Designing a minibinder for a bacterial acyl-CoA thioesterase

The target is a bacterial acyl-CoA thioesterase, with this sequence: MSWIDIAAAIAAQRHSNKDVVTASIDRINFVAPVYKGWVVNLKASVNYTSRTSMEVGVRVDAEDPKTGETFHTATAYTTFVALGANGKPIEVPSLELTTEDDKRRFSEGKARREQRLKEKRQD

The starting binder has this sequence: MIYTITLFPEPSDDPARPDRVYVPLRLSDDDGRSSDLIVTMKRDQGLRPIDVDSDDGGLTPRDVRYLLELSASAFEDYL

This is the structural model for those sequences.
């Protein structure tokens, strides 16, 4: 279990106010290294919701503490399902799309979900 | 809402408790809420999380459960 999964789970369980389980993790794209002694920021956001599931995007940035310079190191997308008290999937609250970034994340998350569903159907 | 986990470098040790490692973290959001956290790890054939403390009580019991449940394997790879 990685820090990416921890950050994503925190975002998902806070959005849904329910226990959550990881349904899938898309391939993680690592684009830069993290060096020993650096500060790491994991920014997690619920990008898209369906009835009982959520996509959480996690951006990982690393900061050199000597200079304050930051570098993007990885991005990941995870899917969570909210669970009710009986252990069954339960509906999640809808997202409030107020900023252009909210709308962009929602549109891109919807496209990623549609692609995942197409791939499952073809298999 | 964007939630940020910040991992700070260099966990700290306590000479009085040589089996303990204290890992500083921050959990913040984009509404300006921020909690400074310490995850207490115990050296027991590897690092095992045993407690999460925050400076302001900003963690829910569910937050704590997810932090404790997941942090052991994350620290083995990171540290």
């Amino acid at each position: 279990m990685s820090w990416i999964d921890i950050a994503a789970a925190i975002a998902a369980q806070r959005h849904s106010n329910k226990d959550v389980v990881t349904a899938s993790i898309d391939r993680i794209n690592f684009v830069a290294p993290v060096y020993k002694g650096w500060v790491v920021n994991l920014k997690a956001s619920v990008n898209y919701t369906s009835r009982t599931s959520m996509e959480v995007g996690v951006r990982v940035d690393a900061e050199d503490p000597k200079t304050g310079e930051t570098f993007h190191t990885a991005t990941a997308y995870t899917t969570f399902v909210a669970l009710g008290a009986n252990g069954k999937p339960i509906e999640v609250p809808s997202l409030e799309l107020t900023t252009e970034d909210d709308k962009r994340r929602f549109s891109e998350g919807k496209a990623r979900r549609e692609q995942r569903l197409k791939e499952k159907r073809q298999d | 809402m964007i939630y940020t986990i910040t991992l700070f470098p260099e966990p700290s040790d306590d000479p009085a408790r040589p089996d303990r490692v204290y890992v500083p973290l921050r959990l913040s959001d984009d509404d300006g809420r921020s909690s400074d956290l310490i995850v207490t790890m115990k050296r027991d054939q590897g690092l095992r999380p045993i407690d999460v403390d925050s400076d302001d009580g900003g963690l829910t019991p569910r937050d704590v459960r997810y932090l404790l449940e997941l942090s052991a394997s994350a620290f083995e790879d990171y540290l």

Every structure and binding outcome described here is a computational prediction, not a measurement.

1. The first replacement is F75Y, in a binder loop where Phe75 rests against target Trp3. Is it likely to harm binding? No, it is likely beneficial, and it becomes the baseline, the design that later steps build on. Tyr75 makes no stable target contact itself, but binder Ile5 and Tyr66 now reach target Ile10, and binder Glu69 reaches target Ile6, while some other contacts fade. The benefit may come indirectly, from how the binder settles.

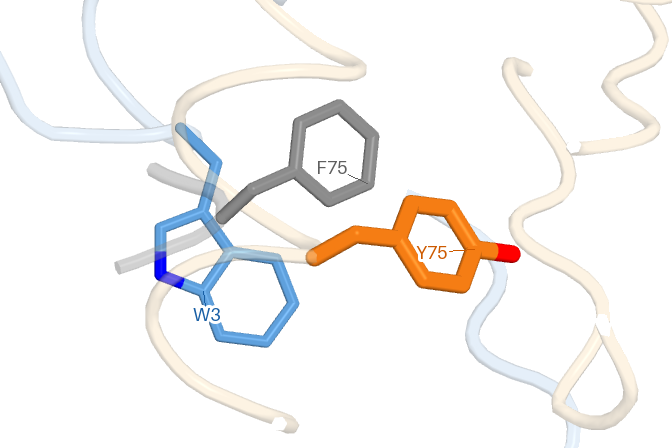
F75Y beside target Trp3, with the old side chain in gray, the new one in orange and target residues in blue. The close-ups each come from a single predicted structure, whose polar contacts are dashed; some don't hold up in repeat predictions, and the text doesn't count them.

2. L7Y alters the binder's first strand, where Leu7 nestles among target Trp3, Val40 and Leu42. Does it weaken or strengthen the predicted association? It weakens it, so the baseline stays. Tyr7 keeps the backbone hydrogen bond to target Val40 but packs only against Trp3. A flat ring with a polar tip probably fits this hydrophobic site less well than leucine.

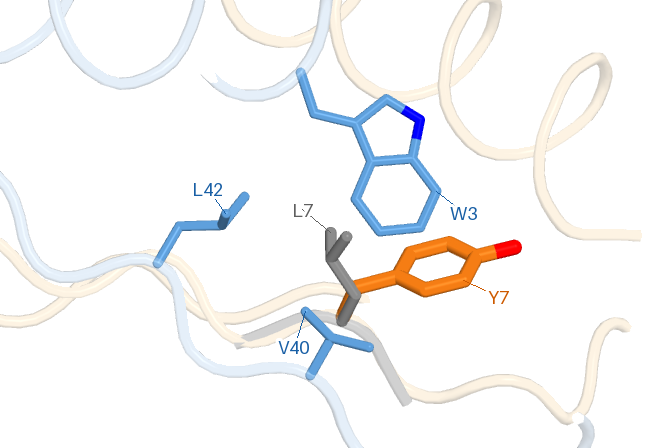
L7Y with target Trp3, Val40 and Leu42.

3. This step combines F8E, P9V, Y66L and E69R. Binder Phe8 grazes target Val39, and Pro9 covers target Gly37, Trp38 and Val39. On the binder's helix, Tyr66 spans target Ile6, Ala9, Ile10 and Gln13, and Glu69 touches Ile6. How should the variant rank in predicted binding? Far below the baseline. The binder shifts, and although Val9 gains a backbone hydrogen bond to target Trp38, Leu66 and Arg69 both miss target Ile6. Poorer coverage of the target's helix may contribute.

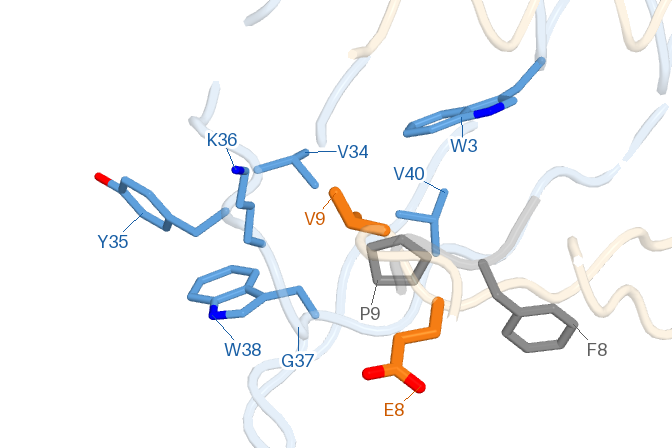
P9V and F8E near target Lys36, Gly37 and Trp38, with the old binder superposed on the new pose.

4. Next come I2T, T4E and S73E. Binder Ile2 brushes target Lys43, Ala44, Ser45 and Arg105, Thr4 lies against target Asn41 and Lys43, and Ser73 skims target Ser2, Trp3 and Ile6. Does the variant gain or lose predicted affinity? Neither, and the baseline stands. Binder Thr2, Glu4 and Glu73 form hydrogen bonds to target Ser45, Asn41 and Ser2, respectively. Such bonds may merely replace bonds to water, and some hydrophobic packing is lost elsewhere.

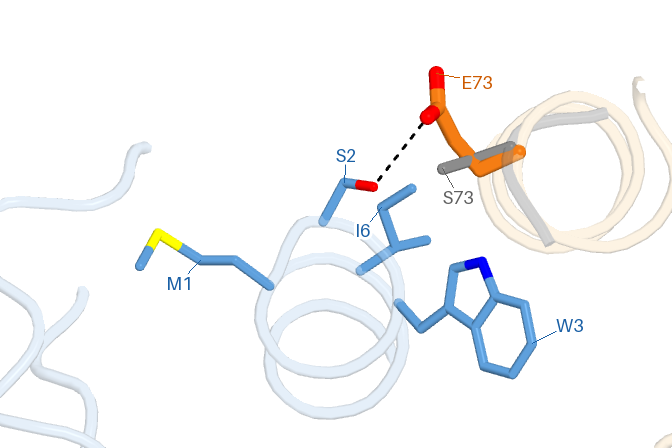
S73E with target Ser2, Trp3 and Ile6.

5. Consider L27F, Y66E and L70A. Binder Leu27 touches target Ile10, Tyr66 lies along the same target helix, and Leu70 meets target Trp3, Ile6 and Leu42. Is this set likely to harm binding? Yes, the predicted harm is large. Phe27 adds contact with target Arg14, but Glu66 only grazes target Gln13 and Ala70 keeps just Ile6. Stripping large side chains from a hydrophobic patch is a plausible cause.

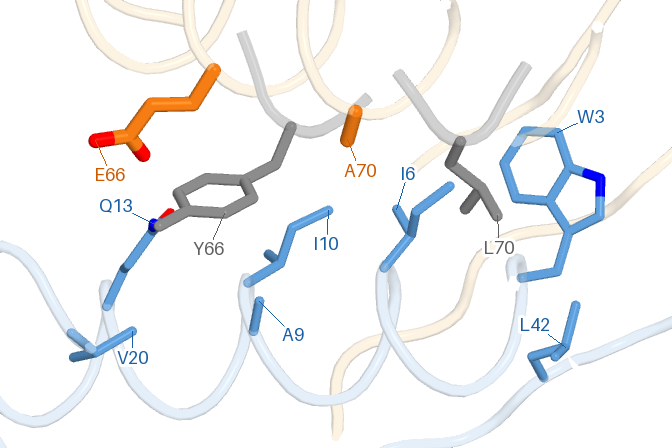
Y66E and L70A with target Trp3, Ile6, Ala9, Ile10, Gln13 and Leu42.

6. This step makes F8W, L27V, E69L and L70Q. Binder Phe8 sits lightly on target Val39, Leu27 on Ile10 and Glu69 on Ile6, while Leu70 bridges target Trp3, Ile6 and Leu42. Is the modelled association weaker or stronger? Much weaker. Binder Trp8 and Val27 keep similar contacts, but Leu69 has no stable partner and Gln70 only skims target Thr22. Putting a polar amide at a hydrophobic site is a likely culprit, though it is not tested alone.

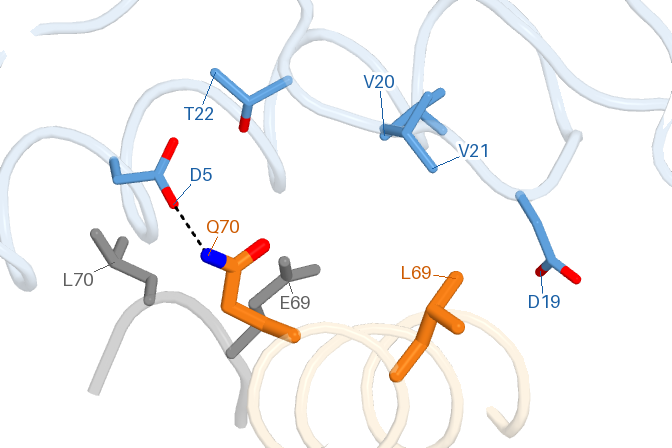
L70Q and E69L near target Asp5, Val20 and Thr22, with the old binder superposed on the new pose.

7. Now take I2D, R62Y, D63N and S73D. Binder Ile2 and Ser73 touch the target only lightly. Arg62 forms a salt bridge with target Asp19, hydrogen-bonds to Asn17 and lies against Gln13 and Lys18, while binder Asp63 pairs with target Arg14 and hydrogen-bonds to Gln13. Where does the variant rank in predicted binding? Below the baseline. Neutral Tyr62 and Asn63 lose those salt bridges and hydrogen bonds. New bonds from binder Asp2 to target Arg105 and from binder Asp73 to target Trp3 apparently cannot compensate.

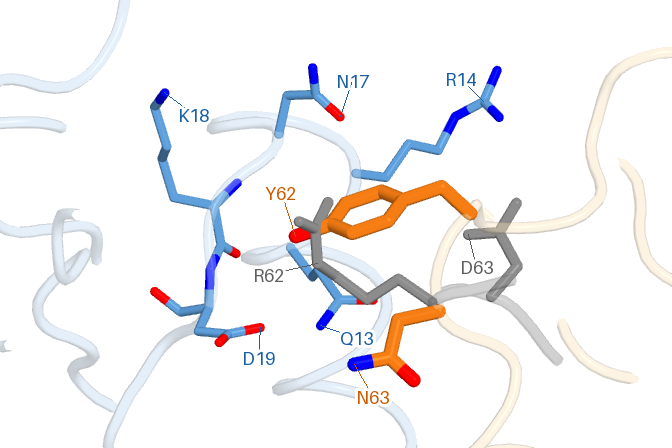
R62Y and D63N with target Gln13, Arg14, Asn17, Lys18 and Asp19.

8. R65W replaces binder Arg65, a helix residue that also forms a salt bridge with target Asp19. Does predicted affinity rise or fall? It stays about level, and the baseline is kept. Trp65 makes no lasting target contact. The lost bridge seems dispensable, perhaps because binder Arg62 already pairs with the same aspartate.

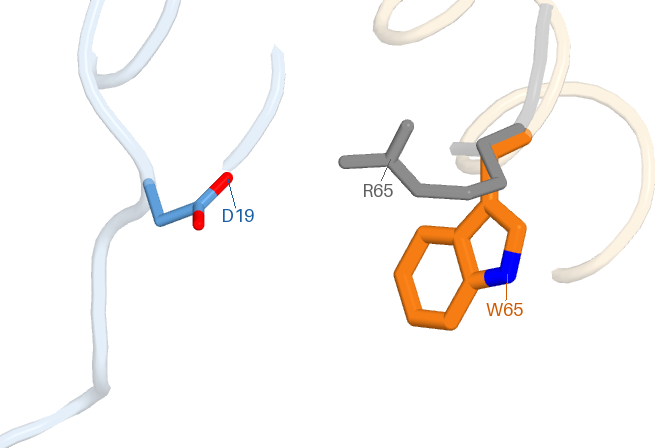
R65W with target Asp19.

9. This step brings Y3L, R62L, D63E and L70R. Binder Tyr3 packs against target Ala11 and Arg14, Arg62 and Asp63 pair with target Asp19 and Arg14, and Leu70 meets target Trp3, Ile6 and Leu42. Is binding likely to suffer? Yes, severely. Leu3 retains the old contacts and Glu63 keeps its salt bridge, but Leu62 cannot form one. Binder Arg70 pairs with target Asp5 and leaves Trp3 and Leu42. A charge on the hydrophobic patch and a hydrophobic group at the charged one may both be costly.

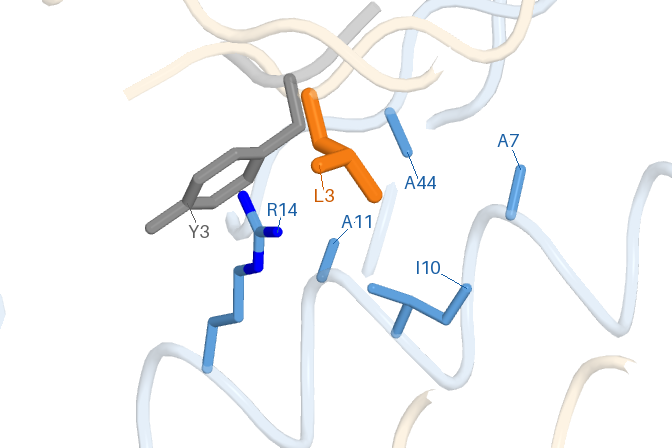
Y3L with target Ile10, Ala11, Arg14 and Ala44.

10. I2V, R62K and L70I each preserve side-chain class. Binder Ile2 grazes the target around Lys43, Arg62 engages target Gln13, Asn17, Lys18 and Asp19, and Leu70 touches target Trp3, Ile6 and Leu42. Do they weaken or strengthen the predicted association? They weaken it greatly. Val2 rests on target Lys43, Lys62 keeps the salt bridge but loses target Asn17 and Lys18, and Ile70 reaches only target Ile6. Shape seems to matter as well as charge and hydrophobicity.

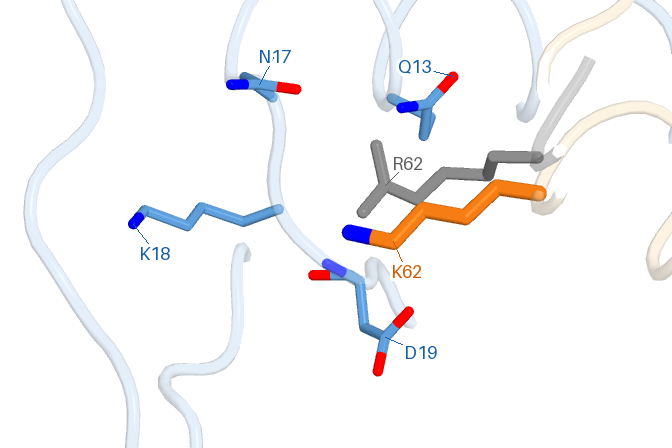
R62K with target Gln13, Asn17, Lys18 and Asp19.

11. Here the replacements are Y3T, D63Q, R65Y and Y66I. Binder Tyr3 and Asp63 both meet target Arg14, Arg65 pairs with target Asp19, and Tyr66 covers the target helix from Ile6 to Gln13. How does predicted binding compare with the baseline? It ranks lower. Thr3 hydrogen-bonds to target Arg14 but leaves Ala11, Gln63 loses the salt bridge, Ile66 misses target Gln13, and Tyr65 has no stable partner. Since step 8 tolerates losing binder Arg65, the other replacements are likelier causes.

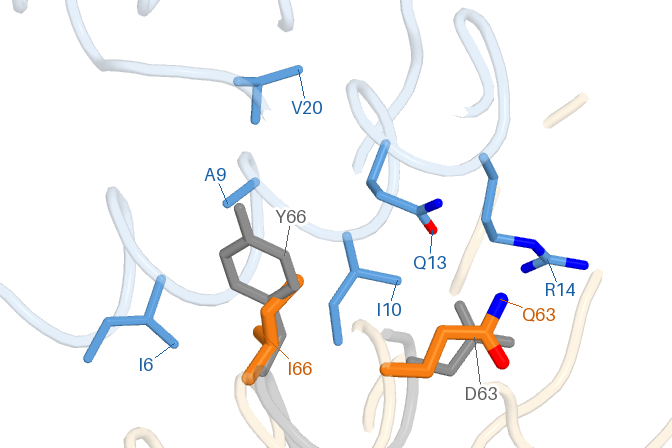
Y66I and D63Q with target Ile6, Ala9, Ile10, Gln13 and Arg14.

12. S73T adds a methyl group to binder Ser73, which skims target Ser2, Trp3 and Ile6. Does the variant gain or lose predicted affinity? Neither, so it is not carried forward. Thr73 packs against target Trp3, but this position probably lies too near the rim for that to count.

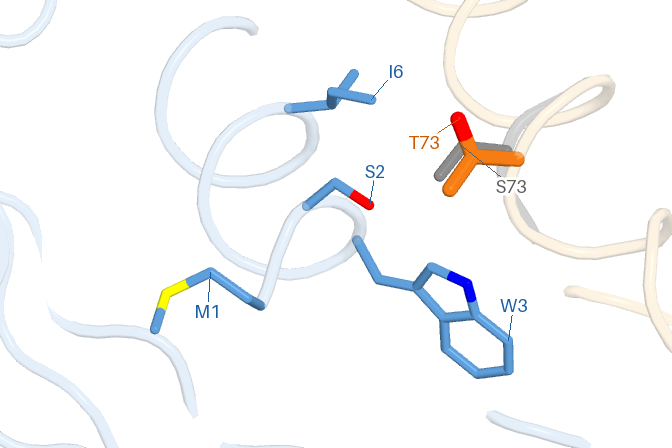
S73T with target Ser2, Trp3 and Ile6.

13. This step joins L59F, L70Y, A74V and Y78A. Binder Leu59 grazes target Arg14, Leu70 and Ala74 both touch target Trp3, and Tyr78 lies on target Lys36 and hydrogen-bonds to the backbone of Trp38. Are these replacements likely to be harmful? Yes, binding is predicted to weaken. Phe59 and Ala78 have no lasting target contact. Tyr70 hydrogen-bonds to target Asp5 and Thr22, and Val74 moves to target Ser2. Both leave target Trp3, which may account for part of the loss.

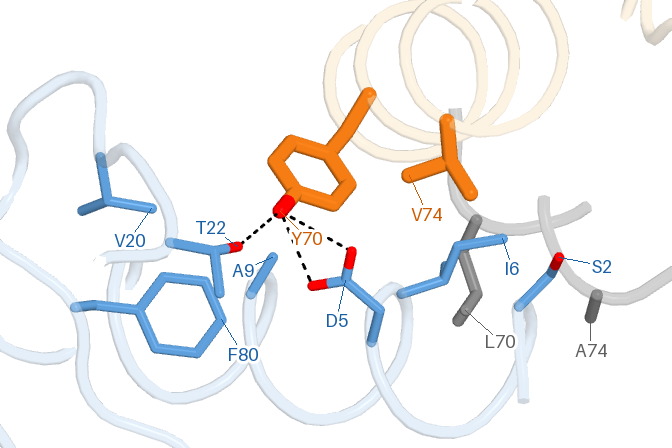
L70Y and A74V near target Ser2, Asp5, Ile6 and Thr22, with the old binder superposed on the new pose.

14. D31L, Q45N and E76A fall in binder loops, where Asp31, Gln45 and Glu76 have no stable target contact. Do they weaken or strengthen the modelled association? They strengthen it, and all are carried into a new baseline. The new residues also stay clear of the target, so contacts do not explain the gain. An effect on the binder's fold or net charge is possible.

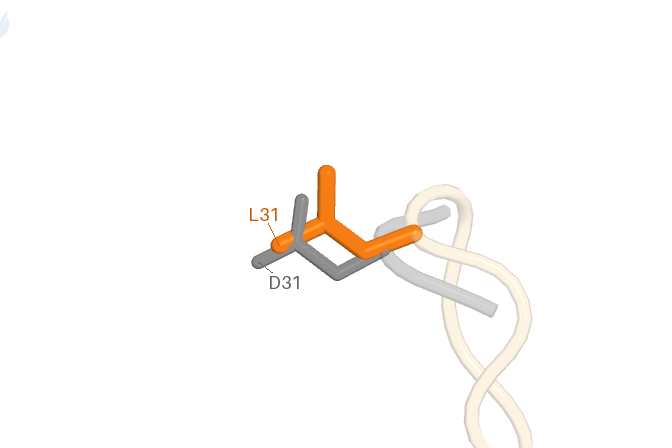
D31L, with no target residue near enough to show.

15. S71A removes the hydroxyl of binder Ser71, a helix residue with no steady target partner. How should it rank in predicted binding? Level with the baseline, which stays. Ala71 makes no lasting contact either, and a new hydrogen bond from the backbone of binder Gly58 to target Arg14 brings no evident benefit.

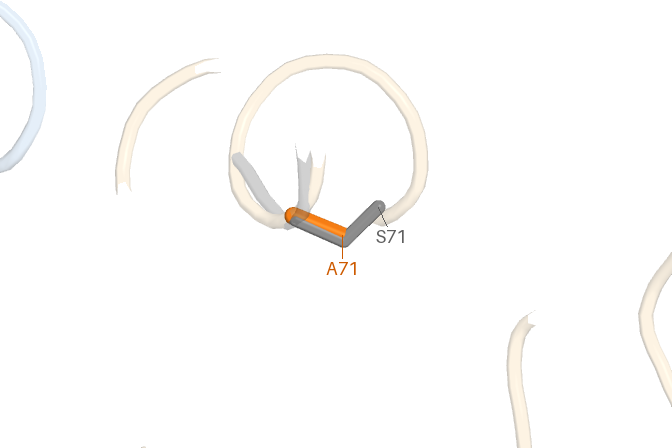
S71A, with no target residue within drawing range.

16. A74L enlarges binder Ala74, which sits against target Trp3. Is predicted affinity gained or lost? It is lost. Leu74 still touches target Trp3, so the contacts give no clear reason. Space beside the ring may be tight, which would also fit Val74 leaving it in step 13.

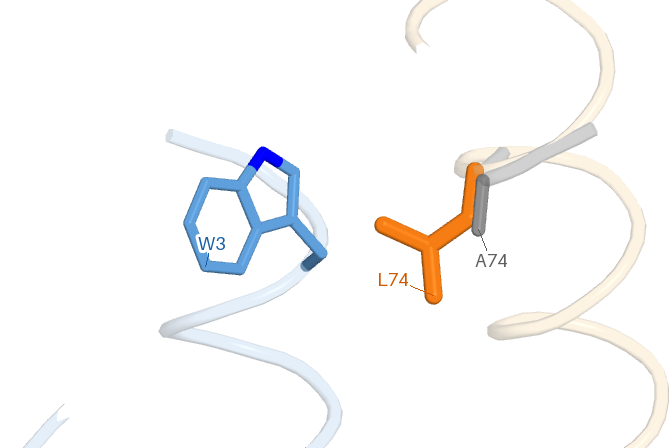
A74L with target Trp3.

17. This step makes A16E, D51R, S71A and A74S. Of the original binder residues, only Ala74 has a stable target partner, Trp3. Is the set likely to harm binding? No, it is likely beneficial, and it becomes the baseline. Ser74 stays small and hydrogen-bonds to target Trp3, while binder Glu16, Arg51 and Ala71 remain out of contact. The new bond is a plausible contributor, but only S71A has been tried alone, without effect.

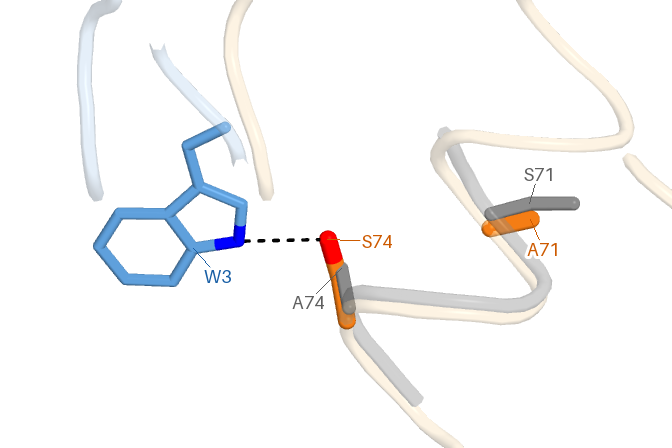
A74S and S71A with target Trp3.

18. Consider I5A, L7F, D63E and S73T. Binder Ile5 packs against target Ala7 and Ile10, Leu7 against target Trp3, Val40 and Leu42. Binder Asp63 bonds to target Gln13 and Arg14, and Ser73 grazes target Ile6. Is the predicted association weaker or stronger? Far weaker. The strand's backbone hydrogen bonds survive, but Ala5 loses its packing and Phe7 packs only against target Leu42. Glu63 loses its bond to target Gln13, and Thr73 has no stable contact. Strand pairing seems to need well-fitted side chains too.

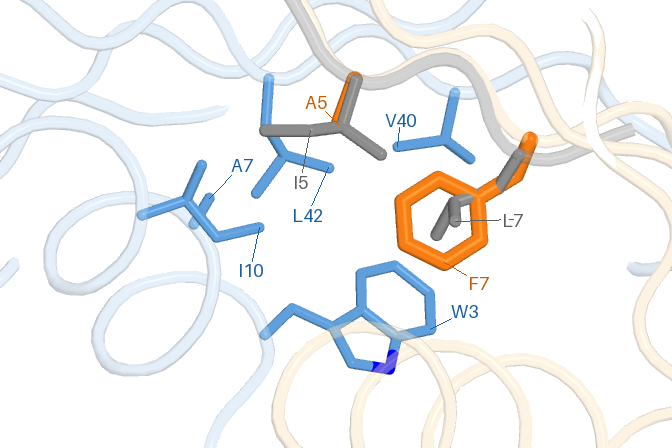
L7F and I5A with target Trp3, Ala7, Ile10, Val40 and Leu42.

19. This step combines Y3A, I5V, L7K and D63L. Binder Tyr3, Ile5 and Leu7 pack against the target and form backbone hydrogen bonds with its Ala44, Leu42 and Val40, while binder Asp63 pairs with target Arg14. Where does the variant rank in predicted binding? Far below the baseline. No reliable bound arrangement emerges, so new contacts cannot be described. Shrinking the strand's side chains, placing a charge among them and removing a salt bridge could all contribute.

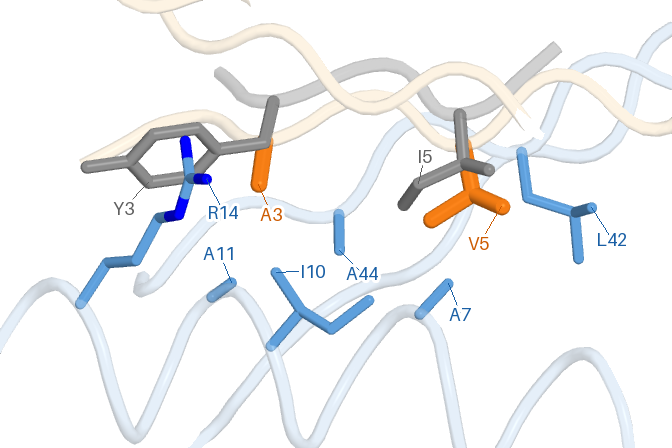
I5V and Y3A with target Ala7, Ile10, Ala11, Arg14, Leu42 and Ala44.

The best design is that of step 17, carrying A16E, D31L, Q45N, D51R, S71A, A74S, F75Y and E76A. It is predicted to bind far better than the start, with a confidently modelled interface.

Its sequence is: MIYTITLFPEPSDDPERPDRVYVPLRLSDDLGRSSDLIVTMKRDNGLRPIRVDSDDGGLTPRDVRYLLELAASSYADYL

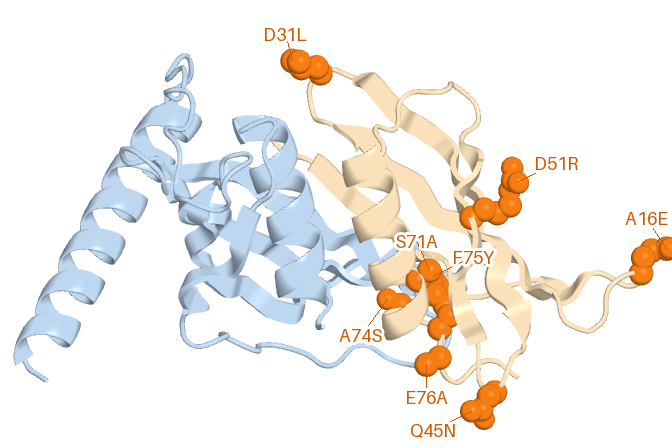
The final complex, with the target in pale blue, the binder in pale orange and side chains that differ from the start as orange spheres.

The predictions favor a binder strand that pairs with target Val40, Leu42 and Ala44, presenting Tyr3, Ile5 and Leu7 to the neighboring helix and hydrophobic surface. On the binder's helix, they favor Leu70 against target Trp3, Ile6 and Leu42, and the broad ring of Tyr66 across target Ile6, Ala9, Ile10 and Gln13. At the polar end, they favor binder Arg62 facing target Asp19 and Asn17, and binder Asp63 facing target Arg14 and Gln13. Of these positions, only 7 is tested alone, so the rest are inferred from grouped replacements.

Beside target Trp3, the predictions favor a small residue at binder position 74 and tyrosine over phenylalanine at 75, while positions 65, 71 and 73 tolerate some change. They argue against aromatic rings at binder position 7, bulk at 74, polar or shortened side chains on the hydrophobic patch, and giving up the charges at 62 and 63 or the packing of Leu70 for new polar contacts at the rim.